# Fitting a minibinder to a Bacteroidota globin-family protein

The target is a globin family profile domain-containing protein from Bacteroidota. Its binding site is largely helical, mixing aromatic and aliphatic side chains with charged ones.

Target sequence: MTKEELISIARQLKQPSKKTQKEFEDKLDIILSDVNKIMLSRPDLIMLIGENNEAMMLDNHRNQLRFMNSMFMCFNPEILIETVLWVFRAYPNHGFNLTYWPAMLNVVLDEIEKELSNDAFNQLKPFYTWLLIYQPFFTKLANQ

Starting 64-residue minibinder: MDEELMEELITILERQAKRAKKTGNEEEANKKILRLLEKFYSALNDDAFEKAIEEFEEMEEEED

Structure prediction before any mutation:
């Protein structure tokens, strides 16, 4: 899969409504707090992130939610891909298992389903599904 | 490279998304961000990242 093919797929994602973005933004701190608690309490946490990486994980949760909020305000598929690829090029995941990302993103999906309206959840879910589906290609593409 | 640089990038993305929403000029905001990300992707050291951020912030001040 090429970067241009990935961008072409991301063009299918729809800009969320202003109401949906405001719901997400208003709940961001509550969602962050719950994602932090759930991930910290996982019995397999050390397998996912390695030893002494809890603070890095918490920072990653906040940064990921803030990044998605910016995309929900003003979606651009090229900015989405270039940012994700830069992250995977610049910050190799020393100590983090590859399964950390789908584990964390599925927890985020559960929390936005709980905190947001059904309409808002349905508008935001495709962005997280895109991240989950194409996550295996980010490392390879970042190093081209 | 560390979490501070990631946070700086995301803060810029947030600021530019808010500007685009307020002004309605999404195309110009997106072009500026893509230029910044291109410099980030090419950067070989922390000084290159900091220079790219400084240039971006200087450009923002001229627009204000």
């Amino acid at each position: 899969m090429t970067k241009e093919e990935l961008i072409s797929i991301a063009r299918q994602l729809k800009q969320p409504s202003k109401k949906t973005q405001k719901e997400f933004e208003d709940k961001l701190d509550i969602i962050l707090s719950d994602v932090n608690k759930i991930m910290l309490s996982r019995p397999d946490l050390i397998m996912l992130i390695g030893e002494n990486n809890e603070a890095m994980m918490l920072d990653n949760h906040r940064n990921q939610l803030r990044f998605m909020n910016s995309m929900f305000m003003c979606f651009n598929p090229e900015i989405l891909i270039e940012t994700v690829l830069w992250v995977f090029r610049a910050y190799p995941n020393h100590g983090f298992n590859l399964t950390y990302w789908p584990a964390m993103l599925n927890v985020v999906l559960d929390e936005i389903e709980k905190e947001l309206s059904n309409d808002a959840f349905n508008q935001l879910k495709p962005f997280y599904t895109w991240l989950l589906i194409y996550q295996p290609f980010f490392t390879k593409l970042a190093n081209q | 490279m560390d979490e501070e640089l990631m946070e700086e990038l995301i803060t810029i993305l947030e600021r530019q998304a808010k500007r685009a929403k307020k002004t309605g000029n999404e195309e110009e905001a997106n072009k500026k961000i893509l230029r910044l990300l291109e410099k980030f992707y090419s950067a070989l050291n922390d000084d290159a990242f900091e220079k790219a951020i400084e240039e971006f912030e200087e450009m923002e001040e001229e627009e204000d």

All structures and binding outcomes here are computed predictions, not laboratory measurements. Each mutant is built on and compared with the best design so far, called the template. Residues belong to the binder unless marked as the target's.

## 1. What does p.Leu5Met/p.Ile33Ala do to the starting design?

The mutant is predicted to bind worse. Leu5 only grazes target Tyr91, and Met5 finds no lasting partner. In helix 2, Ala33 still meets target Ile79, but its lone methyl group probably covers it less well.

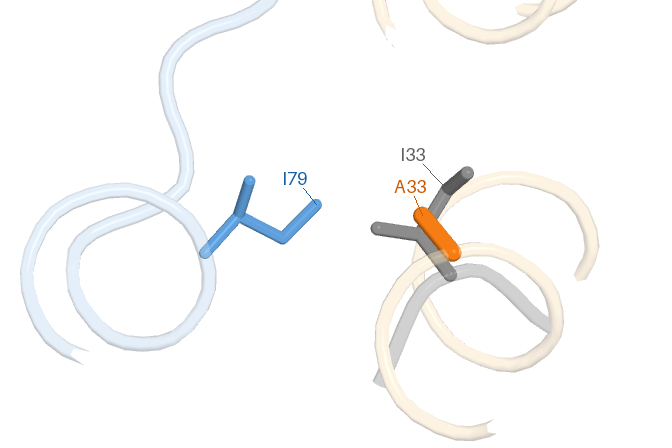
The p.Ile33Ala mutation beside target Ile79, with the old side chain gray, the new one orange and the target blue. Here and below, any dashes link polar atoms that lie close in one sampled model; the description keeps to bonds found in a majority of the models.

## 2. How does p.Met1Asp/p.Tyr41Leu fare?

Predicted binding is worse. Asp1 gives up methionine's packing against target Trp86, Ala90 and Tyr91, plausibly because a charge suits that surface poorly. In helix 2, Leu41 still touches target Trp86 but lacks tyrosine's hydrogen bond to the backbone of target Ala142.

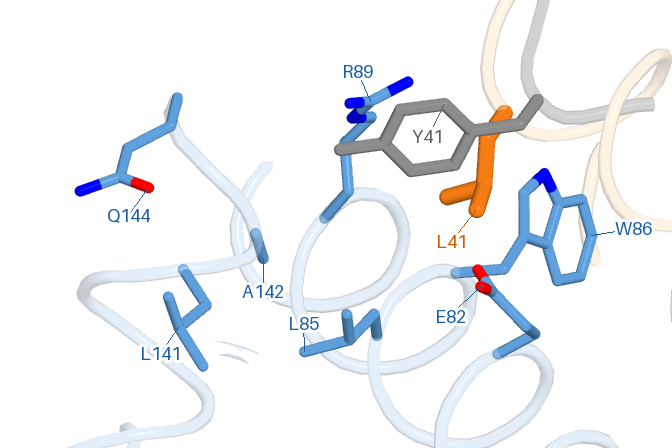
The p.Tyr41Leu mutation near target Leu85, Trp86, Arg89 and Ala142.

## 3. What comes of p.Leu5His/p.Leu34Phe?

This pair is predicted to bind far worse. His5 makes no stable contact, while Phe34 keeps target Glu78 but loses target Ile79. A rigid ring may fit poorly where leucine reaches both.

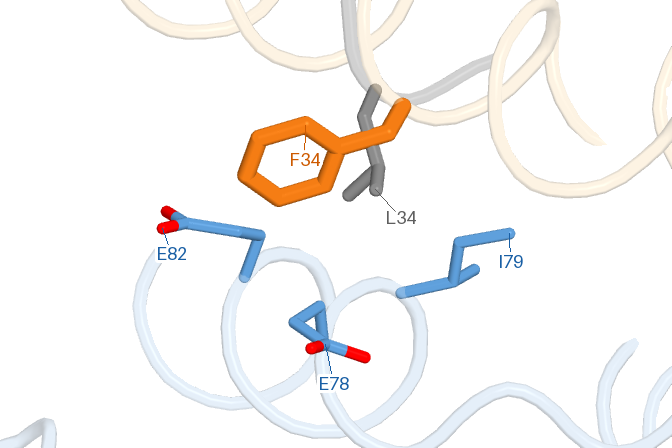
The p.Leu34Phe mutation with target Glu78, Ile79 and Glu82.

## 4. Does p.Lys21Tyr/p.Glu26Phe/p.Phe40Gln make a difference?

Predicted binding is about the same, so the template stays. Tyr21 trades a hydrogen bond to target Gln21 for packing against target Lys18, Gln21 and Met73. Phe26 still meets target Cys74. Gln40 remains against target Trp86 but hydrogen-bonds to target Arg89 instead. Gains and losses may cancel.

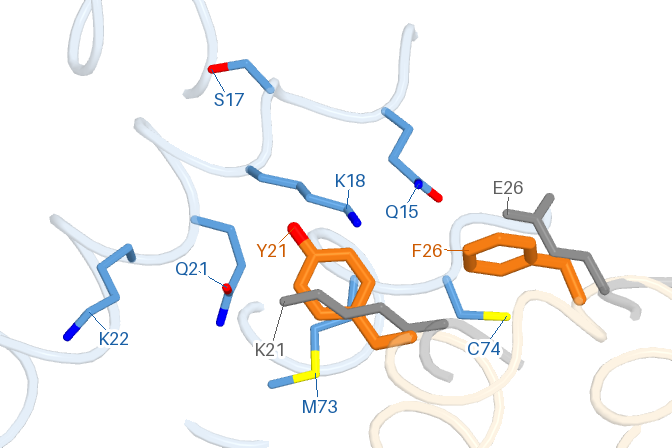
The p.Lys21Tyr/p.Glu26Phe mutations near target Lys18, Gln21, Met73 and Cys74.

## 5. What happens with p.Ile10Val/p.Thr11Asp?

The mutant is predicted to bind better and becomes the template. In helix 1, the smaller Val10 lets go of target Asn63 but keeps target Arg66 and Phe67. Asp11 turns threonine's hydrogen bond with target Arg66 into a salt bridge. That charge pairing is a likely benefit, though neither mutation is tested alone.

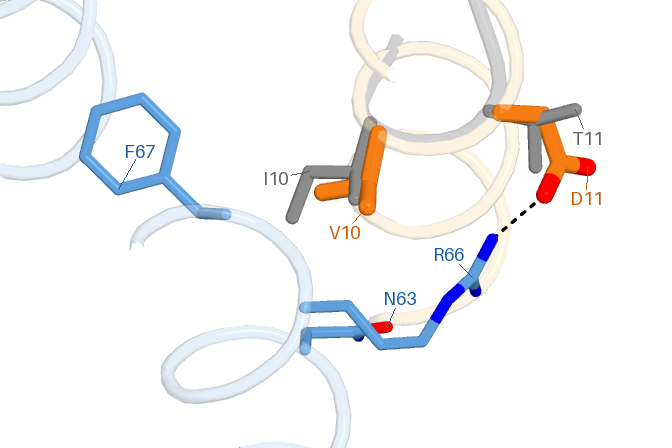
The p.Ile10Val/p.Thr11Asp mutations with target Asn63, Arg66 and Phe67.

## 6. How does the template respond to p.Glu14Tyr/p.Ile33Trp/p.Leu37Asn?

It is predicted to bind far worse, with no reliable placement on the target to explain why. Possible causes include removing Glu14's salt bridge to target Arg66, crowding target Ile79 with Trp33, and making the hydrophobic position 37 polar.

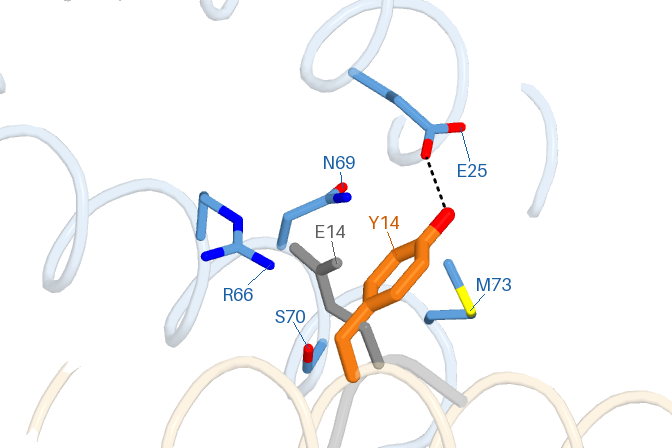
The p.Glu14Tyr mutation with target Glu25, Arg66, Ser70 and Met73.

## 7. What is the effect of p.Met6Leu/p.Phe40Tyr?

Modelled binding is far worse. Leu6 keeps methionine's packing partners, target Asn63, Trp86, Val87 and Tyr91, and Tyr40 adds a hydrogen bond to target Trp86. However, positions 2 and 6 lose backbone hydrogen bonds to target Tyr91, and Leu9 leaves target Trp86. These shifts do not clearly explain so large a drop.

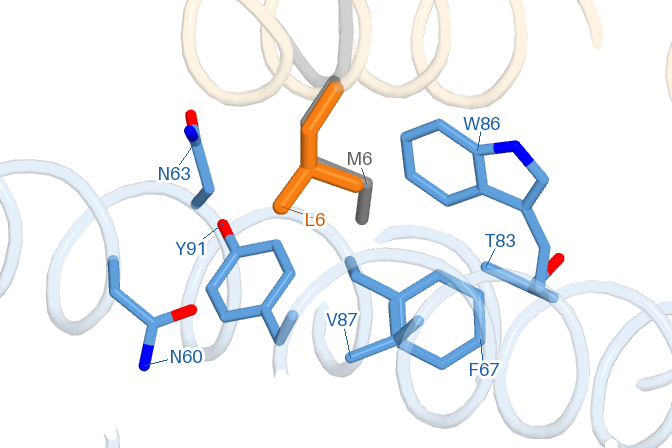
The p.Met6Leu mutation among target Asn63, Trp86, Val87 and Tyr91.

## 8. Where does p.Asp2Glu/p.Leu37His/p.Tyr41Ile lead?

It leads to far worse predicted binding, and the bound arrangement is too uncertain to interpret. In the template, Asp2 hydrogen-bonds through its backbone to target Tyr91, Leu37 rests against target Ile79 and Glu82, and Tyr41 meets target Arg89. Disturbing all three may be too much.

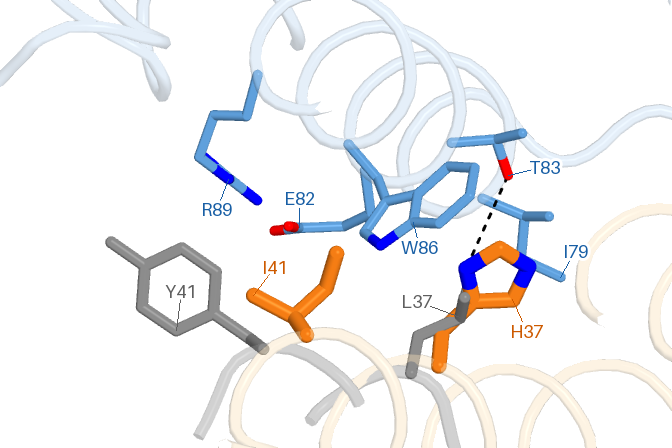
The p.Leu37His/p.Tyr41Ile mutations with target Ile79, Glu82, Trp86 and Arg89.

## 9. What about p.Glu14Asp/p.Phe49His?

Predicted binding is better, and both mutations join the template. The shorter Asp14 preserves the salt bridge to target Arg66. In helix 3, His49 lies against target Trp86 as phenylalanine does, and adds a hydrogen bond to it. A ring that both packs and bonds may help, though either mutation could be responsible.

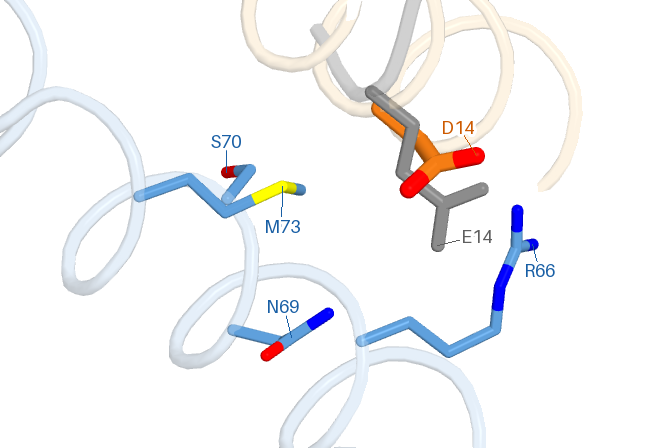
The p.Glu14Asp mutation near target Arg66, Asn69, Ser70 and Met73.

## 10. How does p.Leu5Tyr/p.Asp14Tyr/p.Ile33Thr compare?

It is expected to bind worse. Tyr5 loses leucine's contact with target Trp86, and Thr33 puts a more polar group against target Ile79. Tyr14 hydrogen-bonds to target Glu25 and Ser70 and touches target Met73, which may not repay the lost salt bridge to target Arg66.

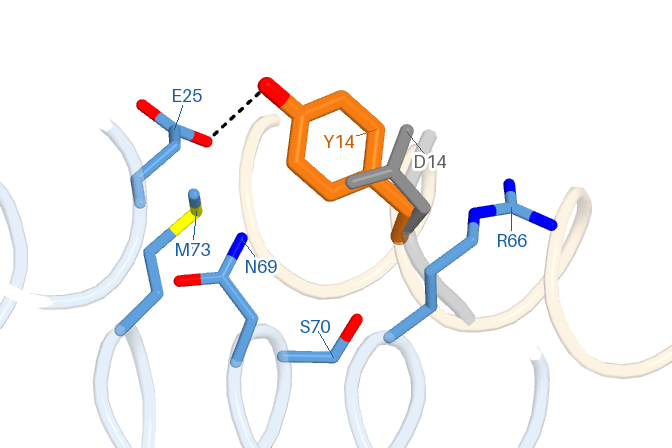
The p.Asp14Tyr mutation with target Glu25, Arg66, Ser70 and Met73.

## 11. What follows from p.Glu26Asp/p.Asn30Tyr?

The mutant is predicted to bind far worse. Both helix 2 positions keep their partners, and Tyr30 adds packing and a hydrogen bond at target Cys74. Although Met6 loses its backbone hydrogen bond to target Tyr91, the contacts leave the size of the decline unexplained.

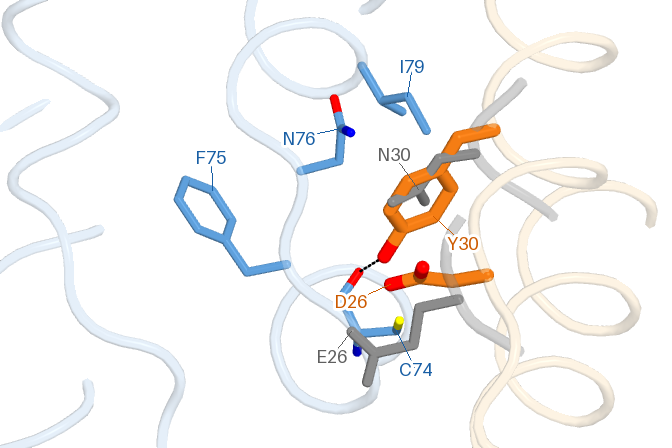
The p.Glu26Asp/p.Asn30Tyr mutations beside target Cys74, Asn76 and Ile79.

## 12. What does p.Glu3Leu/p.Leu13Ile bring?

The prediction is for worse binding. In the opening loop, Leu3 removes a negative charge near target Asp59 and touches only target Met56. Ile13 retains target Phe67. Any electrostatic relief may be outweighed as Leu5 leaves target Trp86 and backbone hydrogen bonds to target Tyr91 disappear.

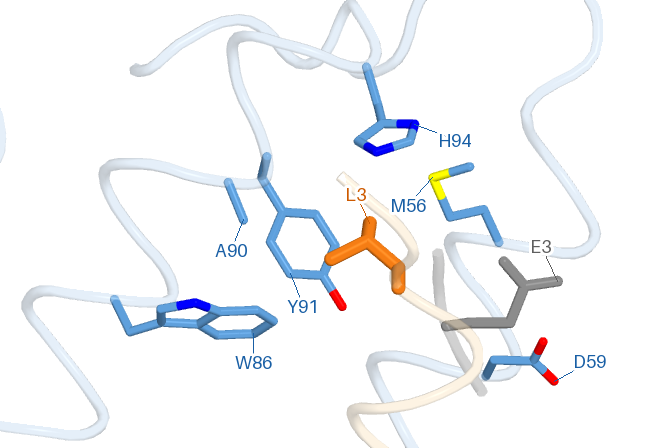
The p.Glu3Leu mutation near target Met56, Asp59 and Tyr91.

## 13. Does p.Leu5Glu/p.Glu26Arg change the picture?

This mutant is predicted to bind worse. Arg26 stays against target Cys74, adding hydrogen bonds to its backbone and to target Gln15. Glu5, however, only brushes target Trp86, and Met6 loses hold of target Tyr91. The losses around these aromatic residues may dominate.

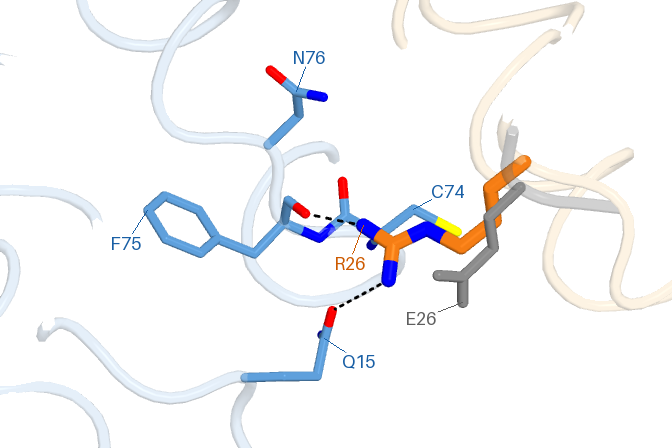
The p.Glu26Arg mutation with target Gln15, Cys74, Phe75 and Asn76.

## 14. How does p.Glu3Leu/p.Met6Ile/p.Phe40Leu turn out?

It is predicted to bind better, and all three mutations carry forward. Leu3 again removes the like-charge pairing, now nestling against target Met56, Asp59, Asn60 and Tyr91. Ile6 loses the backbone hydrogen bond to target Tyr91 but adds target Trp86 to its packing. Leu40 stays against that tryptophan and gains a backbone hydrogen bond to it. Since Leu3 also appears in mutant 12, its value probably depends on the accompanying mutations.

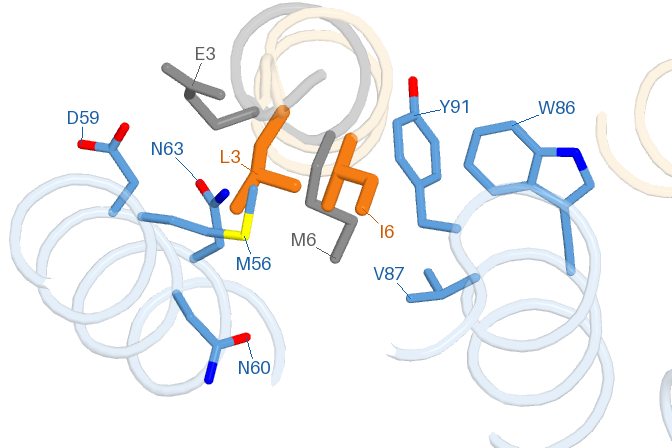
The p.Glu3Leu/p.Met6Ile mutations among target Met56, Asp59, Trp86 and Tyr91.

## 15. What results from p.Leu13Phe/p.Leu40Asp?

Computed binding is far worse. Asp40 abandons leucine's contacts with target Trp86. The bulkier Phe13 reaches target Thr83 as well as target Phe67 and may displace helix 1, since Ile6 loses target Val87 and Asp14 loses its salt bridge.

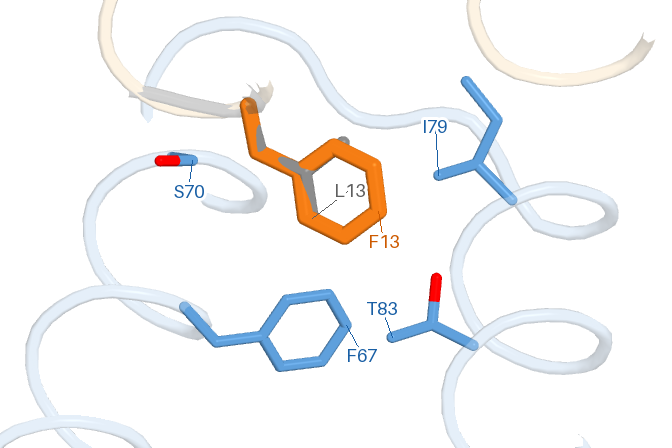
The p.Leu13Phe mutation near target Phe67, Ser70, Ile79 and Thr83.

## 16. What does p.Leu3Val/p.Asn30Thr/p.Tyr41Met do?

Predicted binding is essentially unchanged, and the template stays. Val3 keeps only target Tyr91, while Thr30 retains target Asn76 and Ile79. Met41 loses hydrogen bonds to the backbone of target Ala142 and Gln144, perhaps compensating by packing against target Leu85 and Trp86.

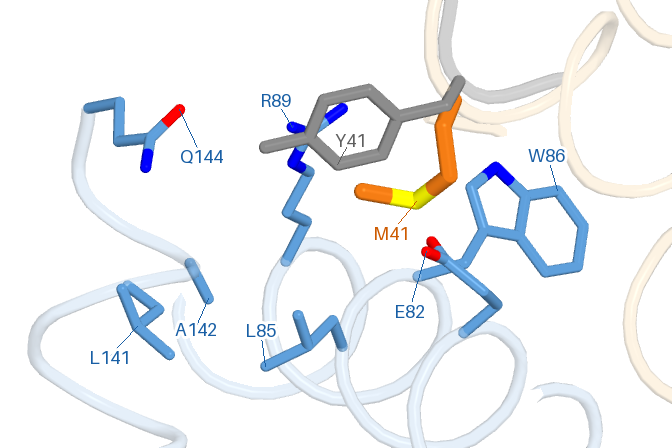
The p.Tyr41Met mutation with target Leu85, Trp86, Arg89, Ala142 and Gln144.

## The resulting design and its lessons

Mutant 14 is the best overall and is predicted to bind far better than the starting design. It carries p.Glu3Leu/p.Met6Ile/p.Ile10Val/p.Thr11Asp/p.Glu14Asp/p.Phe40Leu/p.Phe49His.

Final sequence: MDLELIEELVDILDRQAKRAKKTGNEEEANKKILRLLEKLYSALNDDAHEKAIEEFEEMEEEED

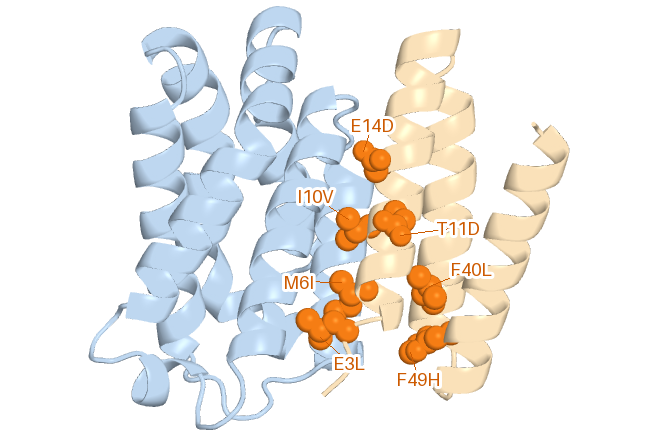
The whole final complex, with the target pale blue, the binder pale orange and side chains that differ from the start as orange spheres.

Because the mutations come in groups, preferences at single positions are inferences. Around target Trp86 and Tyr91, the predictions favor the aliphatic Leu3, Ile6, Leu9 and Leu40, together with the hydrogen-bonding ring of His49. Along helix 1, they favor acids facing arginines: Glu7 for target Arg62, and Asp11 and Asp14 for target Arg66. Moderately sized hydrophobic side chains complete the core of the interface, with Val10 and Leu13 against target Phe67, and Ile33, Leu34 and Leu37 around target Ile79.

The predictions argue against tyrosine at 14 or 30, aspartate at 40, polar residues at 37, replacing Leu5, and aromatic bulk at 13, 33 or 34. Extra contacts near target Cys74 bring no predicted gain in these mutants, so the favored binder concentrates on fitting the aromatic patch and pairing with the arginines.